# A nanobody against a polyhydroxyalkanoic acid system protein

Our target is a polyhydroxyalkanoic acid system protein from Gammaproteobacteria.

Target sequence: MTRITIERSHNLGIEEARQRAQVLADRLSSQYDVRCSWNGDCLEFKRSGADGRIEVGDDSVRVELKLGLLLSALGSTIRREIENTLDKSLQA

Starting nanobody, numbered sequentially like the target: QVQLVESGGGLVQAGGSLRLSCAASGITVGDSDMGWYRQAPGKERELVAGIYGDRGTLYYADSVKGRFTISRDNAKNTVYLQMNSLKPEDTAVYYCAADESIDSDYDYWGQGTQVTVSS

Backbone model:
């Protein structure tokens, strides 16, 4: 099992940051067939072999992801994709 | 109840080809994560190829890129590994594997099929 944690700061405020987190969620849903749903300010996503969440705060976004045996082989690719998408999405 | 049954292994000369099959029951291959592992004597199992989810995203280990191709036939619920340009270093037991859940320590494995590549 592989765990990925990525955190970025932002100056957008929570409502705009939620919209930007949805962009990441849409990309993951399109690329890896994950199911996403909001629970408060936490966007949860799930598929066979992976669990994750995007915690949206007033000045930060934190992504936590757990990968099972087969998906762990893609772990560095998935980390890079998330980092790149967050860096682009969180620009003011 | 998930079962994975490998077939297609055997003895082949270097430079030759084999196609492995993994017939699955109890899971739907077309929307599951599936992979082929191999284990040579005295070595740990290594993932050689994977096909992920309904999009079919592919993974190949560097040692087999350009020589091995993973594929699936969703109508037959079967995963394949086409192995071309085989080398003695490819000699191993090949296992089909499937992931079930992140919250479970349980992965599904076949019994394995022996591939032996002679020079």
């Amino acid at each position: 099992m592989t765990r990925i944690t990525i955190e970025r700061s932002h100056n957008l405020g929570i409502e705009e940051a939620r919209q930007r987190a949805q962009v990441l969620a849409d990309r993951l849903s399109s690329q890896y067939d994950v199911r996403c749903s909001w629970n408060g300010d936490c966007l949860e996503f799930k598929r066979s072999g992976a669990d994750g969440r995007i915690e949206v705060g007033d000045d930060s976004v934190r992504v936590e992801l757990k990968l099972g045996l087969l998906l762990s082989a893609l772990g560095s690719t998935i980390r890079r994709e998330i980092e790149n998408t967050l860096d682009k999405s969180l620009q003011a | 109840q998930v079962q994975l049954v490998e077939s297609g292994g055997g003895l082949v000369q270097a430079g030759g080809s084999l196609r492995l099959s993994c017939a699955a029951s109890g899971i739907t291959v077309g929307d599951s994560d599936m992979g082929w592992y191999r284990q040579a004597p005295g070595k740990e199992r290594e993932l050689v190829a994977g096909i992920y989810g309904d999009r079919g995203t592919l993974y190949y280990a560097d040692s087999v890129k350009g020589r091995f191709t993973i594929s699936r036939d969703n109508a037959k619920n079967t995963v394949y590994l086409q192995m071309n340009s085989l080398k003695p270093e490819d000699t191993a037991v090949y296992y089909c594997a499937a992931d079930e859940s992140i919250d479970s320590d349980y992965d599904y494995w076949g019994q394995g099929t022996q591939v032996t590549v002679s020079s």

Every structure and outcome here is a model's prediction, untested by experiment.

## CDR residues facing target Leu69 to Leu74

We begin with Y59N+D99W, which is predicted to disfavor complex formation relative to the starting sequence. Binder Tyr59 rests against target Ala73 and Leu74, while binder Asp99 hydrogen-bonds to target Leu69's backbone and touches Leu70. The variant has no reliable pose, so we can't apportion blame.

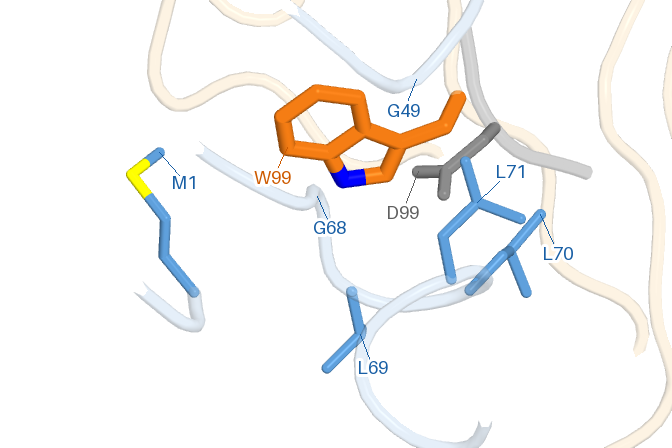
D99W near target Leu69 and Leu70, with the old side chain gray, the new one orange and the target's residues blue. Only one of the repeated predictions is pictured each time, with dashes for its possible hydrogen bonds; only those that persist from model to model count as bonds in the text.

For D33T+Y59R, we'd expect weaker binding than the parent sequence's. Threonine cannot keep binder Asp33's salt bridge to target Arg47, and arginine brings charge to Tyr59's nonpolar patch. Either could hurt, but again the model can't place the binder confidently.

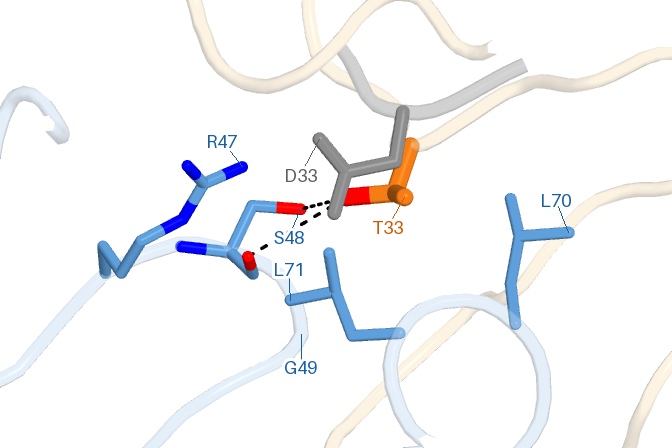
D33T near target Arg47 and Leu70.

I'd call A97I+D107Y a predicted winner, and it becomes the parent sequence. Binder Ala97 only grazes target Leu70, whereas isoleucine packs against it. At binder 107, an aromatic ring replaces a carboxylate against target Leu69. Both plausibly suit these greasy leucines, although framework Tyr37 loses target Leu70 and framework Trp109 loses Leu69.

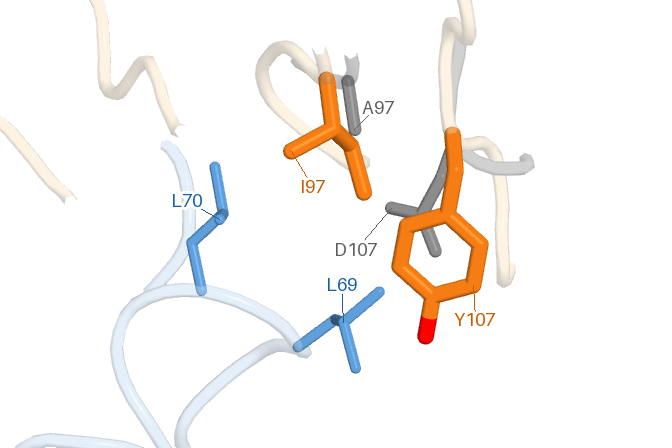
A97I+D107Y with target Leu69 and Leu70.

## CDR3 at target Ser48

Relative to the parent sequence, D99L seems to strongly favor the modelled complex, so we keep it. Binder Asp99, by now hydrogen-bonded to target Ser48, gives way to a leucine that packs there. Around it, binder Ile97 reaches target Leu69, binder Ser101's backbone bonds to Ser48, and binder Asp103 pairs with target Arg35. Binder Ile102 lets go of target Met1, Gly49 and Ala50. Perhaps shedding a partly buried charge lets the loop settle better.

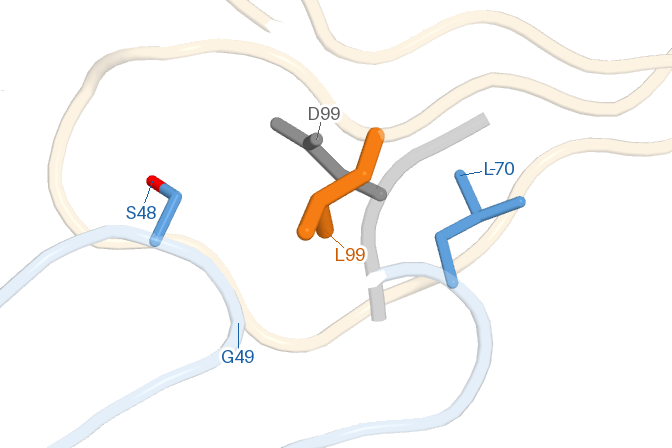
D99L beside target Ser48, Gly49 and Leu70.

## CDR2 at target Gln31 to Asp33

For D54S+T57I, we'd expect stronger binding than the parent sequence's, and both mutations carry forward. Binder Asp54 sits near a like charge, target Asp33; serine hydrogen-bonds to that residue through both side chain and backbone. Binder Thr57 only brushes target Leu74, while isoleucine lies against target Gln31 and Tyr32. Less repulsion and more packing may both contribute.

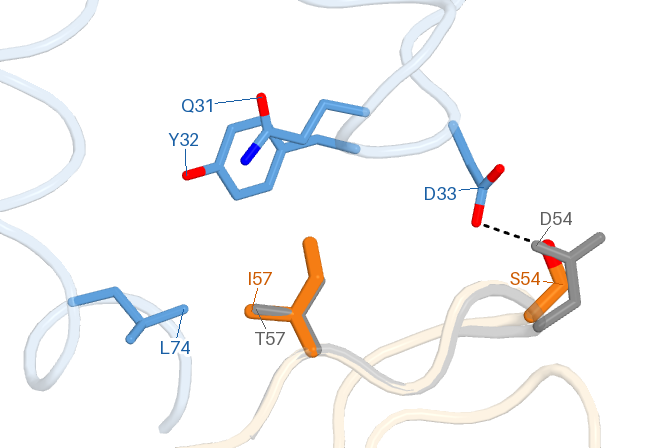
D54S+T57I with target Gln31, Tyr32, Asp33 and Leu74.

## Along the CDR3 loop

I'd call E100H neutral for predicted binding, so the parent sequence stays. Binder residue 100 bonds to target Ser48 through its backbone, which histidine does just as well. Backbone bonds from binder Ser101 to Ser48 and binder Ser104 to target Gly49 disappear at no apparent cost.

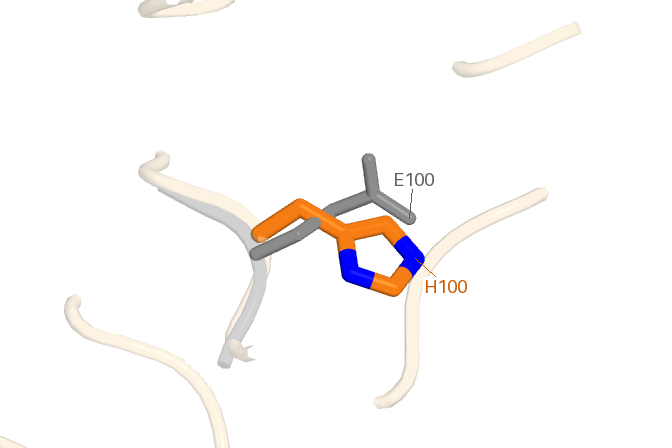
E100H, with no target residue near enough to be drawn.

E100I, relative to the same parent sequence, seems to disfavor the modelled complex. Its own bond to target Ser48 survives, but binder Asp103 loses target Arg35, and both Asp103 and binder Ser104 lose their backbone bonds to Ser48. A nonpolar, beta-branched residue may distort the loop where glutamate and histidine don't.

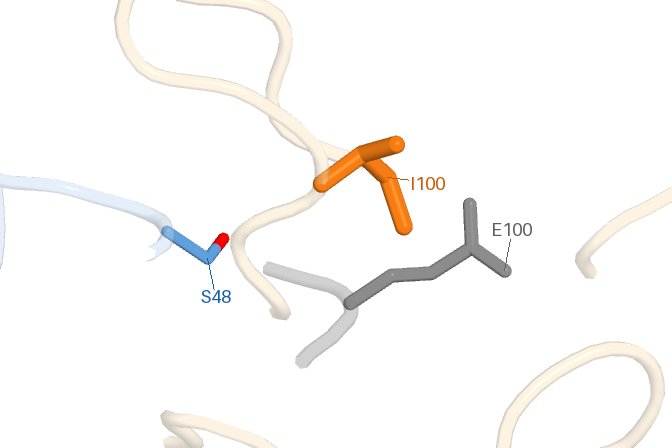
E100I beside target Ser48.

For D103K, we'd expect binding on par with the parent sequence's, and we leave it behind. Aspartate's salt bridge to target Arg35 is traded for lysine's to target Asp51. The backbone bonds from binder 101 and 103 to target Ser48, and from binder 104 to Gly49, are lost. Apparently either charge can find a partner here.

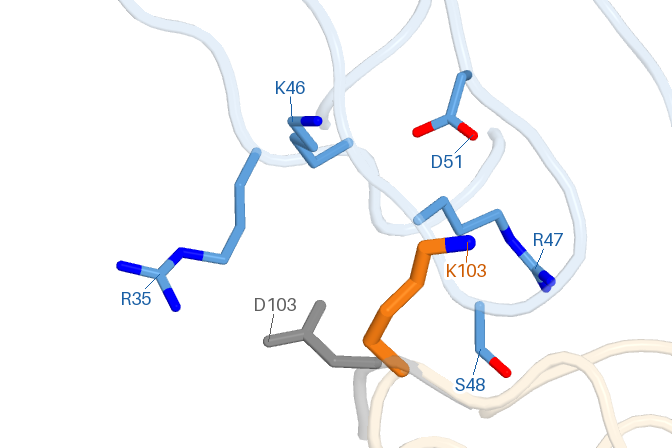
D103K among target Arg35, Lys46, Arg47, Ser48 and Asp51.

I'd call I97N+D103S a predicted loser against the parent sequence. Binder Asn97 keeps target Leu70 but misses Leu69, and binder Ser103 has no salt bridge and hardly reaches target Ser48. Framework Tyr37 regains target Leu70, evidently without compensating. The cost could lie in a polar amide beside leucines, the missing charge, or both.

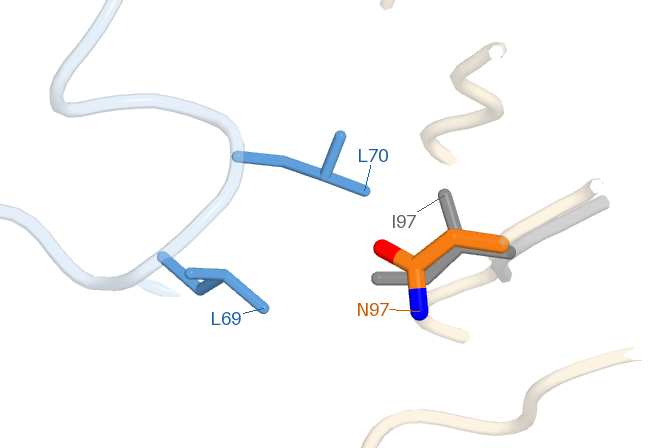
I97N with target Leu69 and Leu70.

Relative to the parent sequence, Y107V is predicted to disfavor complex formation. Binder Tyr107 covers target Leu69 and Leu70 and hydrogen-bonds to Leu69's backbone; valine keeps only the Leu69 packing. Binder Asp103's salt bridge and Ser104's bond to target Ser48 also go. This suggests that being hydrophobic isn't enough without tyrosine's reach and hydroxyl.

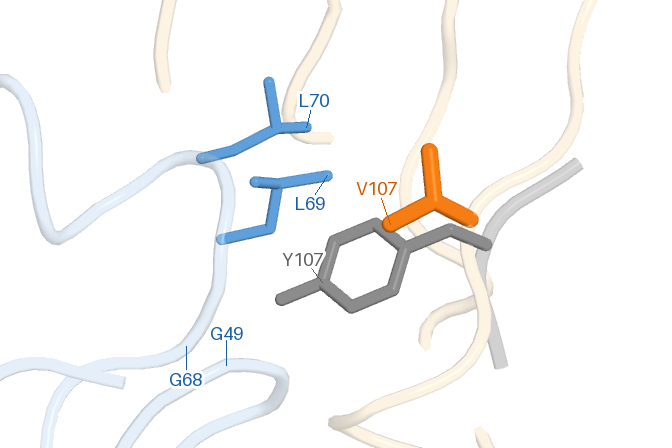
Y107V near target Gly68, Leu69 and Leu70.

## CDR2 and its neighbors across the interface

For S54N, we'd expect binding much like the parent sequence's, so serine stays. Asparagine makes only glancing contact with target Asp33, giving up serine's hydrogen bonds. I infer that those bonds matter little, and that any benefit of D54S comes from removing the negative charge.

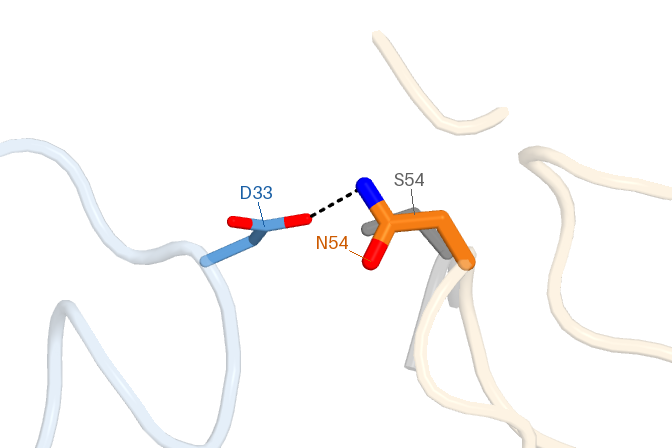
S54N beside target Asp33.

I'd call Y59L a heavy loser for predicted binding, far below the parent sequence. Tyrosine packs against target Ala73 and Leu74, but with leucine no dependable pose emerges. This single mutation implicates binder Tyr59 directly and fits our first two rounds. The patch probably wants a broad aromatic face.

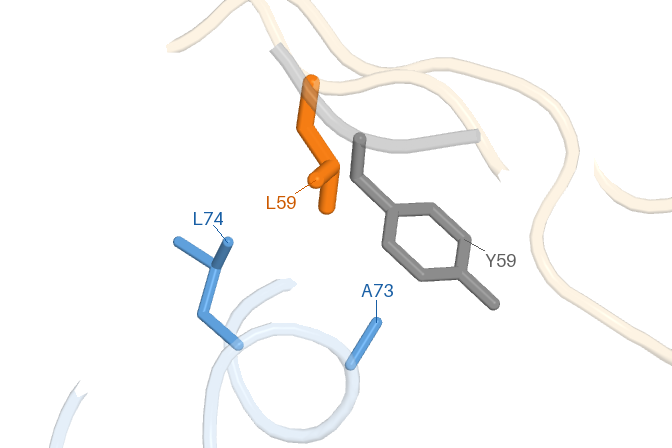
Y59L with target Ala73 and Leu74.

Relative to the parent sequence, L58Y+Y107H seems to strongly disfavor the modelled complex. Binder 58 scarcely meets target Leu74 as either residue. Binder His107 still packs against both target leucines, 69 and 70, with its hydrogen bond moving from Leu69's backbone to Leu70's. Such modest contact changes don't explain the large drop, and we can't assign it to either mutation.

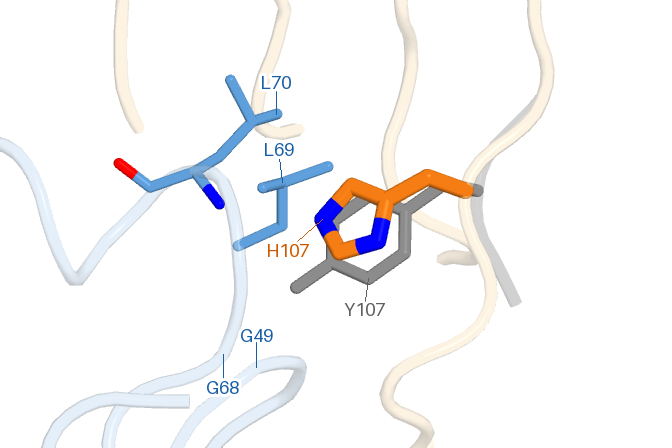
Y107H near target Gly68, Leu69 and Leu70.

## CDR3 between target Ser48 and Leu70

For S101G, we'd expect binding level with the parent sequence's, and we don't adopt it. Glycine keeps the backbone bond to target Ser48, so the serine side chain looks dispensable.

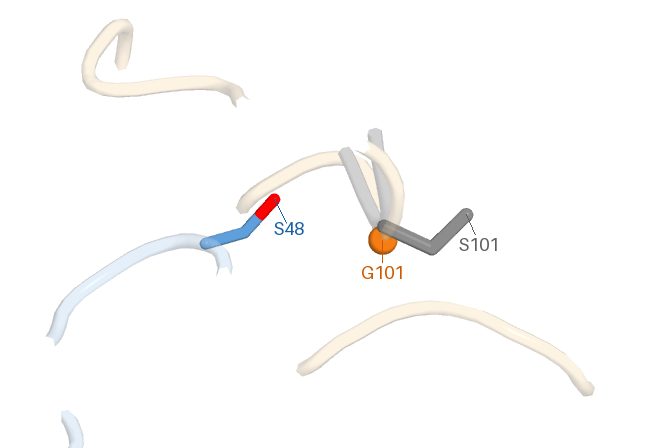
S101G beside target Ser48.

I'd call L99H a predicted loser against the parent sequence. Histidine touches target Gly49 as well as Ser48, yet binder Asp103's salt bridge goes, along with the backbone bonds from binder 103 and 104 to Ser48. As with aspartate, a polar side chain here may support the loop less well than leucine.

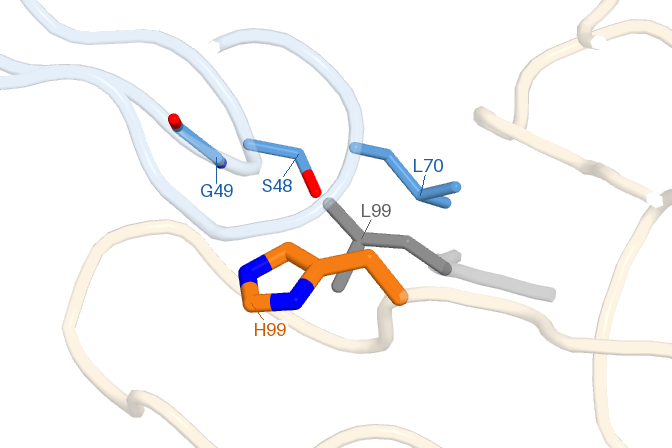
L99H beside target Ser48, Gly49 and Leu70.

Relative to the parent sequence, Y107E is predicted to strongly disfavor complex formation. Glutamate still touches target Leu69 but loses tyrosine's hydrogen bond and its Leu70 packing. Binder Asp103 detaches from target Arg35 and Ser48, and binder Ser104 from Gly49. A carboxylate is probably a poor neighbor for these leucines.

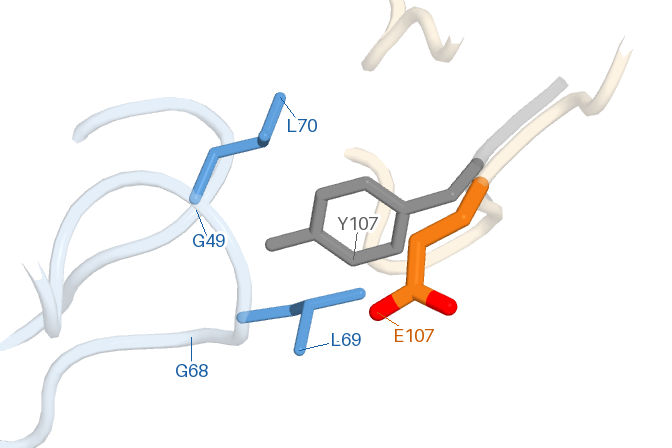
Y107E near target Gly68, Leu69 and Leu70.

## What this target wants

Our best design carries D54S+T57I+A97I+D99L+D107Y. Its interface is confidently modelled, and its predicted binding is far better than the starting nanobody's.

Final sequence: QVQLVESGGGLVQAGGSLRLSCAASGITVGDSDMGWYRQAPGKERELVAGIYGSRGILYYADSVKGRFTISRDNAKNTVYLQMNSLKPEDTAVYYCIALESIDSDYYYWGQGTQVTVSS

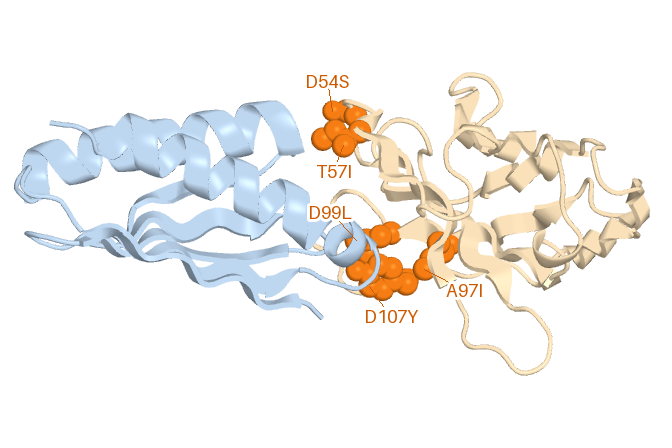
The whole final complex, with the target pale blue, the binder pale orange and the side chains that differ from the start as orange spheres.

The predictions favor covering the target's nonpolar stretch from Leu69 to Leu74. The clearest needs are binder Tyr59 against Ala73 and Leu74, and binder Tyr107 against Leu69 and Leu70. Binder Ile97 adds packing there, though its effect is never isolated, and so does the unmutated Tyr52.

At target Ser48, the predictions favor leucine at binder 99, followed by a run of backbone hydrogen bonds. Side chains matter less along that run: binder 100 accepts glutamate or histidine, 101 serine or glycine, and 103 aspartate or lysine.

Around target Gln31 to Asp33, they favor an uncharged polar residue at binder 54 together with isoleucine at 57. Binder Asp33 retains its salt bridge to target Arg47.

The models steer us away from replacing either Tyr59 or Tyr107, especially with an acid at 107, as well as from aspartate or histidine at 99, isoleucine at 100, and probably a negative charge facing target Asp33.